# Shaping a minibinder against a sigma-70 factor

The target was an RNA polymerase sigma-70 factor from Chitinophagaceae, possibly a single domain of it: MKSSQFTETQIIDGLKSNDSRVFDYLFNEYYTQLQYFAERLVSNREEAQDIVITVFRKFWNLRENFGTQNNIKAFFYITVRNQCLDYLRYRQRFNEVKKEYESHLLSAEELKGSDHLIIESDLINRIYKEVQKLPNRCREIFILTYFKGLKTKEIATALQISESAVTTQRSLAIKYLKHAFSQEGYVFFCLVLASLEAQRS

The starting design was a three-helix minibinder of 81 residues: MEEEIELLIAFYDISYKIFVDVLKEKGGYSEEEAEKIASELSDELFLEVVFAGGSPELMLEGLKKARKIAEEYIEKNKKKR

Folding the sequences together gives this model.
Amino acid sequence: MKSSQFTETQIIDGLKSNDSRVFDYLFNEYYTQLQYFAERLVSNREEAQDIVITVFRKFWNLRENFGTQNNIKAFFYITVRNQCLDYLRYRQRFNEVKKEYESHLLSAEELKGSDHLIIESDLINRIYKEVQKLPNRCREIFILTYFKGLKTKEIATALQISESAVTTQRSLAIKYLKHAFSQEGYVFFCLVLASLEAQRS
Amino acid sequence: MEEEIELLIAFYDISYKIFVDVLKEKGGYSEEEAEKIASELSDELFLEVVFAGGSPELMLEGLKKARKIAEEYIEKNKKKR
């Protein structure tokens, strides 16, 4: 007999009815990928395993309130990531451990820059495609600002232009992108910009 | 990874950053204190949004009220002191 497969409706209903077969299915579906994800962050297999188990316990306490599998998966990744970061901060003896953690992230530059700032989605890809249509200087400055995280002074130095020219070109890029997007794309674009502005303040 | 999941992750991260910013600027919390509080506020807002359905509209509504949520936290805990 083949292993049970659950539809999304069966998963959601099973969670509400305390069906342990649904829990076992979700555990088998997600445990290994979450453990590998956590292990990459904490560089400690035993701690990664403990974190993922703790997250599954937290999930189980909240199980009845989830309405989609995508919401459950987002919860898993956000919660595991945050537990990993809390663990690293707890171990941190101020600057030494934090420096080592940041160095590991930087040494993985062949991945996208700041992973928490760059979202791999169809909507993000649409934003990137519209950015490629910008005039060259606008495009360069937008990418350096919002995808690479450089500050105005750093950009001015790298491109050998004034800080006011950077600000002007960035404003022009925003104007072009606002014109290019539909309502739905504009919502996501605003979410991304709010994240980048909050990080810079 | 699916577009919807990435949008939910972005929503969480954006709201977290808004909470940290407001707690530090208006609440006078240290970076470490603000991050701890923001983590809890972000968890609560995220769960509120996903339990209501997790639509892009709900995420945007959540972001629009994030500053008010942080300001209300500051006022509530200021009165307790």

The site was largely helical. At the outset, the binder's first helix lay along the target from Asn70 to Asn82, paired its Asp13 with target Arg81, and also reached target Phe188 and Leu191. Its second helix covered a patch that included target Leu62, Phe66 and Phe75.

All structures and outcomes here were computed, and none was measured experimentally. Each round made one or more swaps in the incumbent, the best design up to that point.

## Round 1: M1S

For the binder in complex with the target, M1S was predicted to be an affinity-enhancing change. Met1, in the binder's opening loop, had no stable partner, whereas Ser1 made a backbone hydrogen bond with target Asn70. A small polar residue may have let the chain end settle closer to the target. This variant became the incumbent.

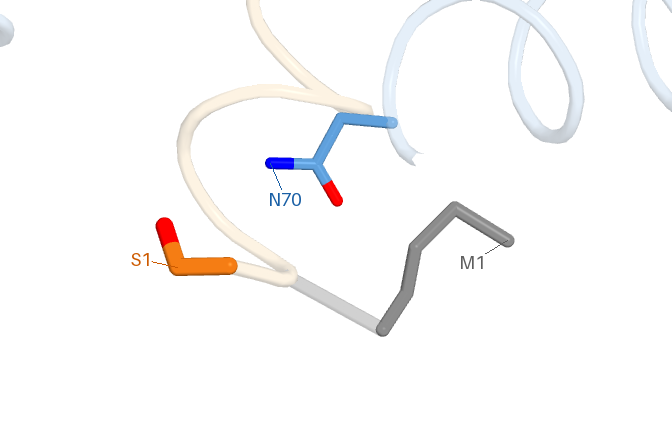
M1S beside target Asn70, with the earlier binder overlaid on the new pose, the old side chain gray, the new one orange and the target blue. In every panel, a dashed line is a polar contact in that particular model; the discussion ignores those that don't recur across predictions.

## Round 2: Y16F+F51Y

Y16F+F51Y made the binder bind worse in the prediction. Removing the hydroxyl at position 16, in helix 1, ended a faint contact with target Arg89. Adding one at position 51, in helix 2, left the ring against target Asn65 but no longer against Leu62 or Phe66, and the binder shifted. That greasy patch may accommodate a hydroxyl poorly, although either swap could have caused the loss. Both were dropped.

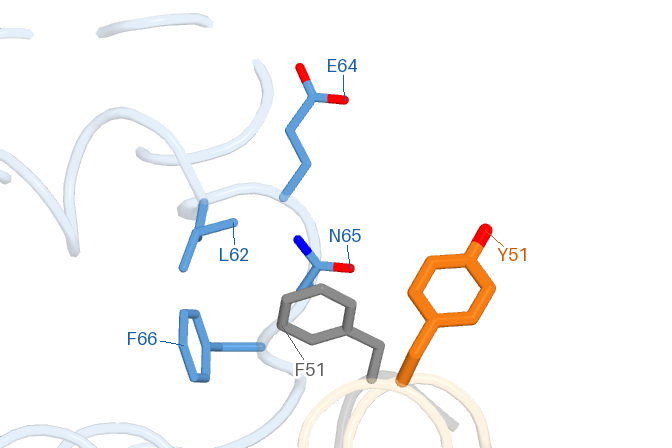
F51Y with target Leu62, Glu64, Asn65 and Phe66.

## Round 3: E2K+D21Q

With E2K+D21Q, computed affinity stayed about level with the incumbent's. Reversing the charge at loop position 2 exchanged a salt bridge to target Lys73 for a glancing contact with target Asp122. In helix 1, Gln21 rested on target Gln199, which Asp21 had only grazed. Gains and losses may have cancelled in the altered pose, or neither mattered much. The incumbent stood.

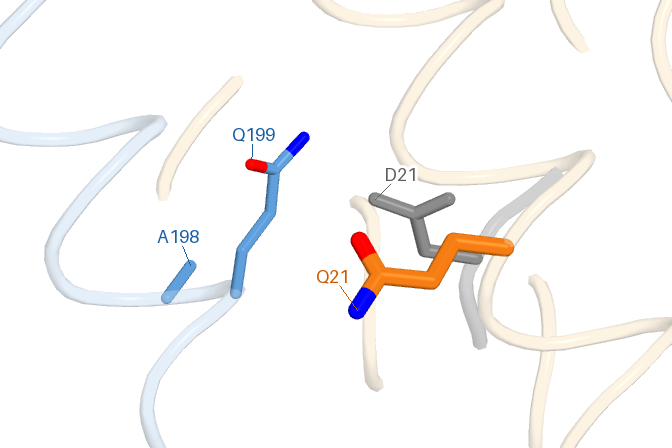
D21Q with target Ala198 and Gln199.

## Round 4: E35A+G54M

E35A+G54M was modelled as a strongly affinity-reducing change. In helix 2, Ala35 gave up the glutamate's marginal contact with target Arg89. Met54 replaced a loop glycine and pressed against target Asn70, Asn71 and Ala74, while binder Ile5 and Leu8 lost their hold on that same alanine. The added bulk plausibly displaced helix 1, though the swaps were not separated. Neither was kept.

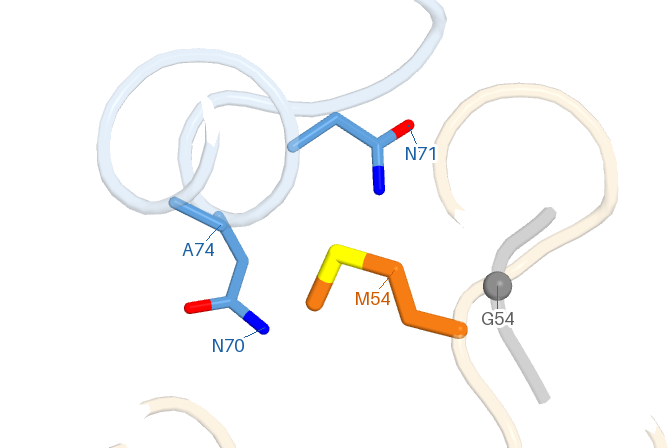
G54M with target Asn70, Asn71 and Ala74.

## Round 5: D13E+L58A

D13E+L58A was expected to make the binder bind far worse. Asp13 in helix 1 had formed the salt bridge to target Arg81, while Leu58 in helix 3 had no lasting target contact. The variant could not be placed reliably, so its contacts were unknown. A longer acid might have spoiled the bridge, or the smaller alanine might have loosened the binder's own fold. The pair was discarded.

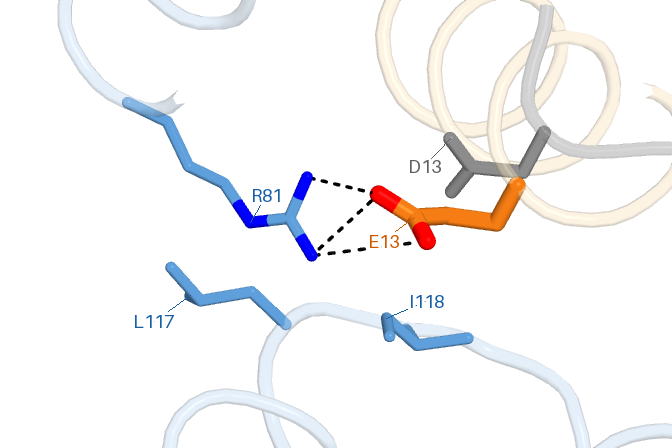
D13E with target Arg81, Leu117 and Ile118.

## Round 6: K17L+E25Q

With K17L+E25Q, predicted affinity improved over the incumbent. Both positions lay in helix 1, and neither had held the target steadily in that design. Afterwards Leu17 just brushed target Phe147, Gln25 remained free, and the repositioned binder lost packing from Leu7 to target Leu191 and from Tyr12 to target Asn82. These contacts did not explain the gain. Both swaps were carried forward alongside M1S.

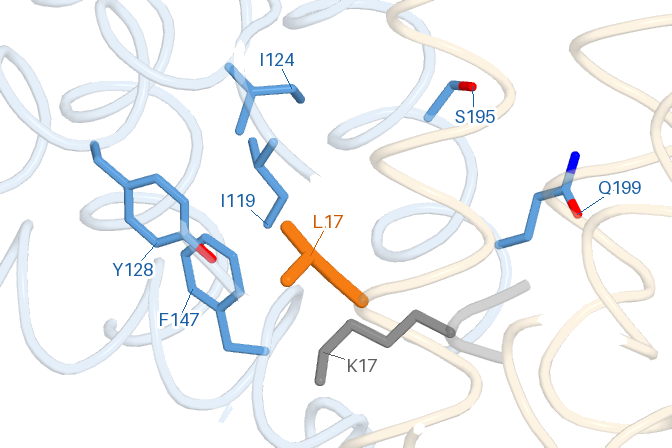
K17L with target Ile119, Ile124, Tyr128, Phe147, Ser195 and Gln199.

## Round 7: I5Q

I5Q was a sharply affinity-reducing change in the modelled complex. Ile5, early in helix 1, had nestled against target Asn70, Lys73 and Ala74. Glutamine kept the last two and hydrogen-bonded to Lys73, but the binder moved. The new bond apparently could not repay the loss of a branched hydrocarbon, perhaps because an amide must shed water to enter an interface. Ile5 was retained.

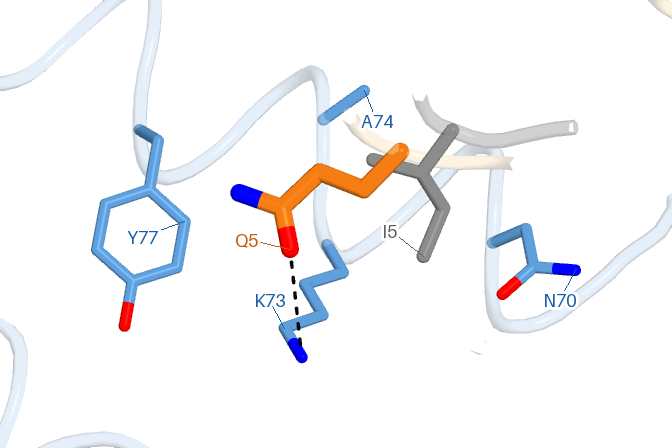
I5Q with target Asn70, Lys73, Ala74 and Tyr77.

## Round 8: I9M+K64Y

I9M+K64Y made predicted binding far worse. In helix 1, Met9 preserved the contact with target Ile78 and added Tyr77, but binder Ile5 and Leu8 came away from target Asn70 and Asn71, respectively. In helix 3, Tyr64 lost the lysine's light touch on target Gln199. The longer methionine may have nudged helix 1 out of place, though its share of the damage was unresolved. The incumbent was unchanged.

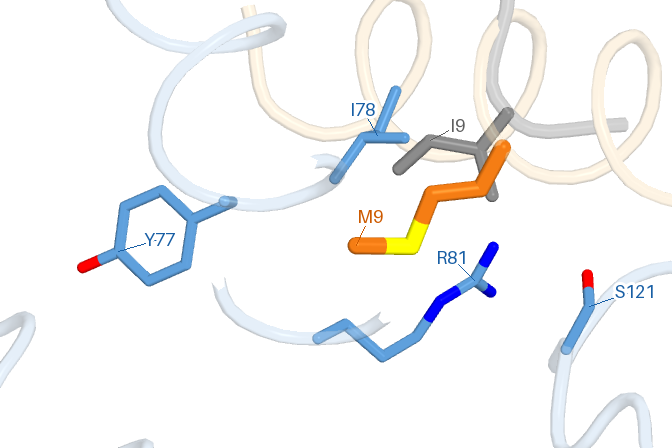
I9M with target Tyr77, Ile78, Arg81 and Ser121.

## Round 9: F51L+K64F

With F51L+K64F, computed affinity fell far below the incumbent's. Binder Phe51 had covered target Leu62, Asn65 and Phe66, and binder Lys64 had skimmed target Gln199. No trustworthy arrangement emerged for the variant. Together with round 2, this suggested that the patch preferred a plain aromatic ring to leucine or tyrosine, although a second swap clouded each comparison. Neither change was adopted.

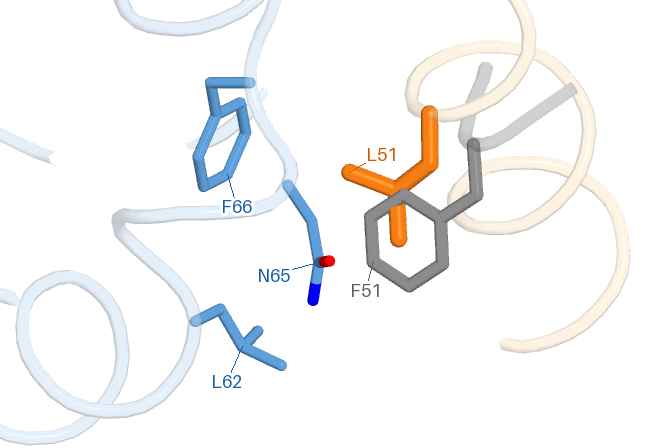
F51L with target Leu62, Asn65 and Phe66.

## Round 10: L17K+D21K

L17K+D21K was predicted to be affinity-reducing. The restored Lys17 lost leucine's slight contact with target Phe147. Lys21 lay against target Gln199, whereas Asp21 had been at the fringe of target Phe147 and Lys148. Extra positive charge near that target lysine may have been unfavorable. The result agreed with a benefit from Leu17 in round 6 without isolating it, and the incumbent remained.

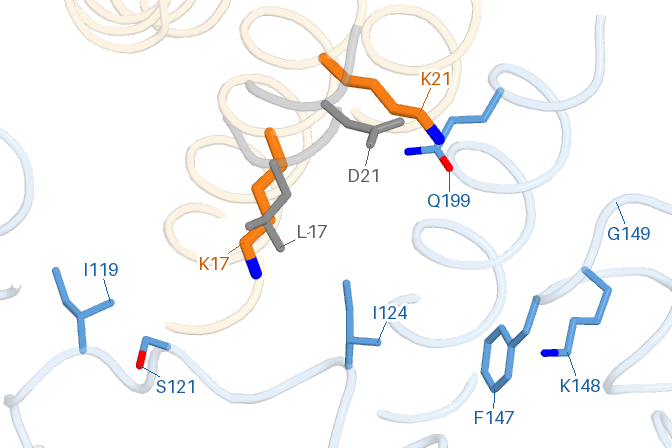
L17K+D21K with target residues including Phe147, Lys148 and Gln199.

## Round 11: K64V

K64V made the binder bind worse in the model. Valine lost the tenuous link from helix 3 to target Gln199, and the pose changed. So small a contact hardly explained the decline. Because this swap came alone, however, it suggested that removing Lys64 had also contributed in rounds 8 and 9. The lysine stayed.

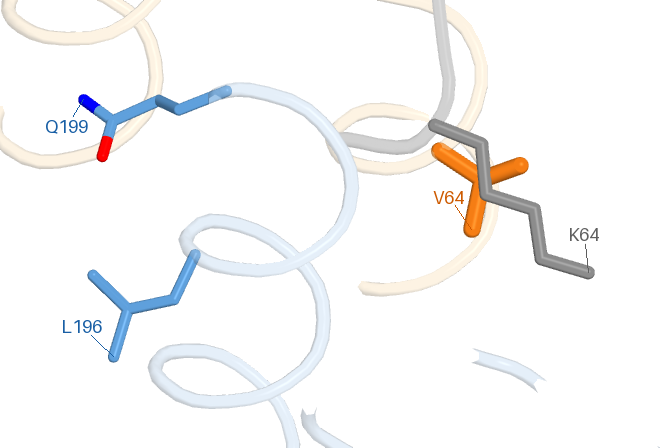
K64V with target Leu196 and Gln199.

## Round 12: D13E+L60R

With D13E+L60R, expected affinity was greatly diminished. Glu13 leaned on target Ile124 instead of pairing with target Arg81. In helix 3, Arg60 met target Ala194, where Leu60 had scarcely reached Ser195, and binder Leu7 slipped off target Phe188. Both designs containing Glu13 had now fared badly, hinting that the bridge depended on side-chain length as well as charge, though neither isolated the swap. The pair was set aside.

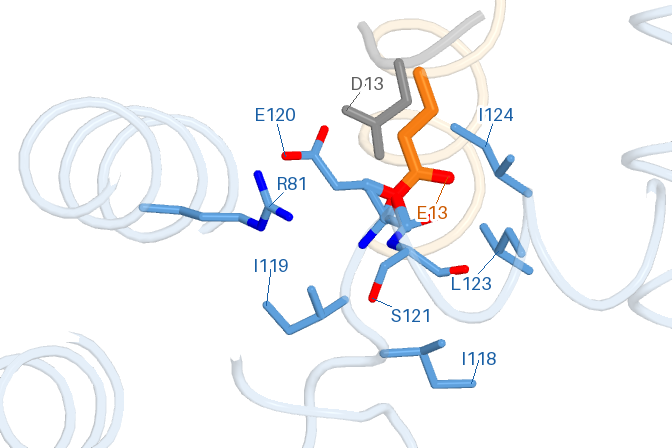
D13E with target residues including Arg81, Ile119 and Ile124.

## Round 13: E4L+V50L

E4L+V50L was computed to be an affinity-enhancing change. In helix 1, Leu4 surrendered a hydrogen bond to target Asn70 and found no regular partner. In helix 2, Leu50 lost valine's backbone hydrogen bond to target Asn71 but stayed against that residue and also reached Phe75.

As the binder resettled, Ile5, Leu8 and Ile9 gained target Leu117, Ile78 and Arg81, respectively, while Ile5 left target Asn70 and Leu8 left target Asn71 and Ala74. Better nonpolar packing plausibly outweighed the lost bonds, although neither swap could be credited alone. Both entered the incumbent.

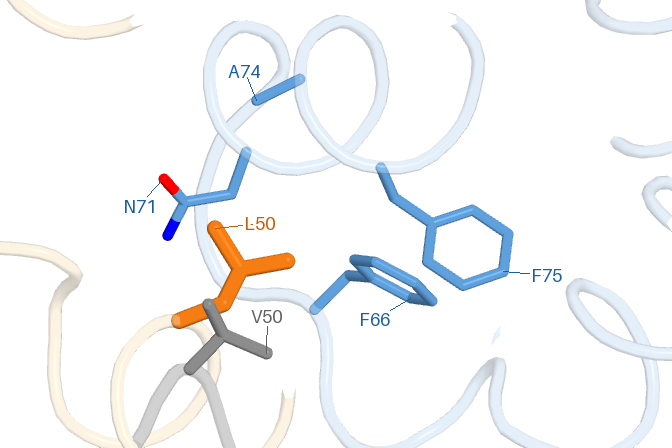
V50L with target Phe66, Asn71, Ala74 and Phe75.

## Round 14: E6M

E6M was predicted to make the binder bind worse. Glu6 in helix 1 had only grazed target His116, whereas methionine settled on target Leu123. Elsewhere, binder Ile5 lost target Leu117, binder Tyr16 lost a hydrogen bond to target Arg89, and binder Arg67 left target Gln199. Binder Asp13 also came near the like-charged target Asp122. The local hydrophobic gain seemed to cost more across the interface, and it was not kept.

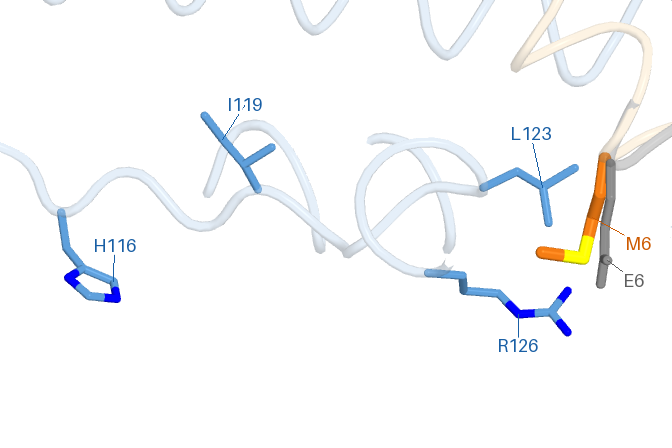
E6M with target His116, Ile119, Leu123 and Arg126.

## Round 15: L7Y+A10F

With L7Y+A10F, the incumbent's modelled affinity was roughly retained. Both helix 1 positions already touched target Phe188 and continued to do so. Tyr7 added packing against target Glu184 and hydrogen bonds to the backbone of Glu184 and Gly185, while Phe10 reached target Val192. The contacts did not reveal why these additions brought no net gain. The incumbent was kept.

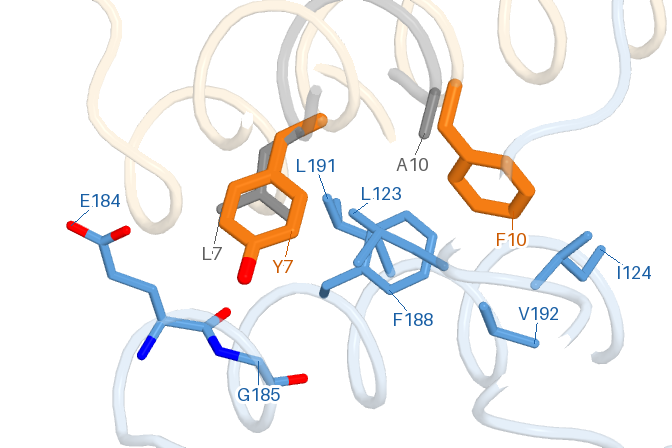
L7Y+A10F with target residues including Glu184, Gly185, Phe188 and Val192.

## The resulting design

The best design came from round 13 and combined M1S+E4L+K17L+E25Q+V50L. It was predicted to bind far better than the starting design, with a confidently modelled interface.

Its sequence was: SEELIELLIAFYDISYLIFVDVLKQKGGYSEEEAEKIASELSDELFLEVLFAGGSPELMLEGLKKARKIAEEYIEKNKKKR

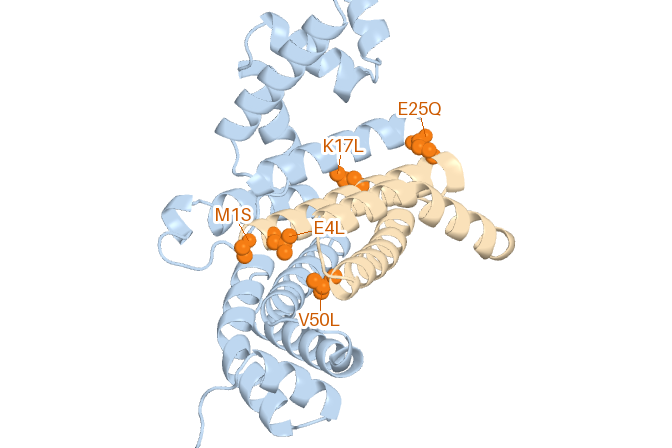
The whole final complex, with the target pale blue, the binder pale orange and the side chains that differ from the start shown as orange spheres.

## What the target wanted from a binder

The predictions favored an aliphatic face on helix 1, with Ile5, Leu8 and Ile9 gathered around target Ile78. The evidence was clearest at position 5, where a polar replacement alone was very costly. On helix 2, they favored nonpolar side chains over target Leu62, Phe66 and Phe75, supplied by Leu47, Leu50 and Phe51. The short acid Asp13 suited target Arg81. Support for the choices at positions 9, 13, 50 and 51 came only from paired swaps, and Leu8 and Leu47 were never varied.

At the binder's margins, the predictions favored Ser1, Glu6, Lys64 and, less certainly, Leu17. Positions 7 and 10, facing target Phe188, accepted a pair of aromatic rings without benefit.

They argued against a polar amide at binder position 5 and, more tentatively, against bulk at Gly54, a longer acid at 13, tyrosine or leucine at 51, and lysines at both 17 and 21. A new contact was in itself a poor guide to predicted affinity, since its value appeared to depend on how the rest of the interface settled around it.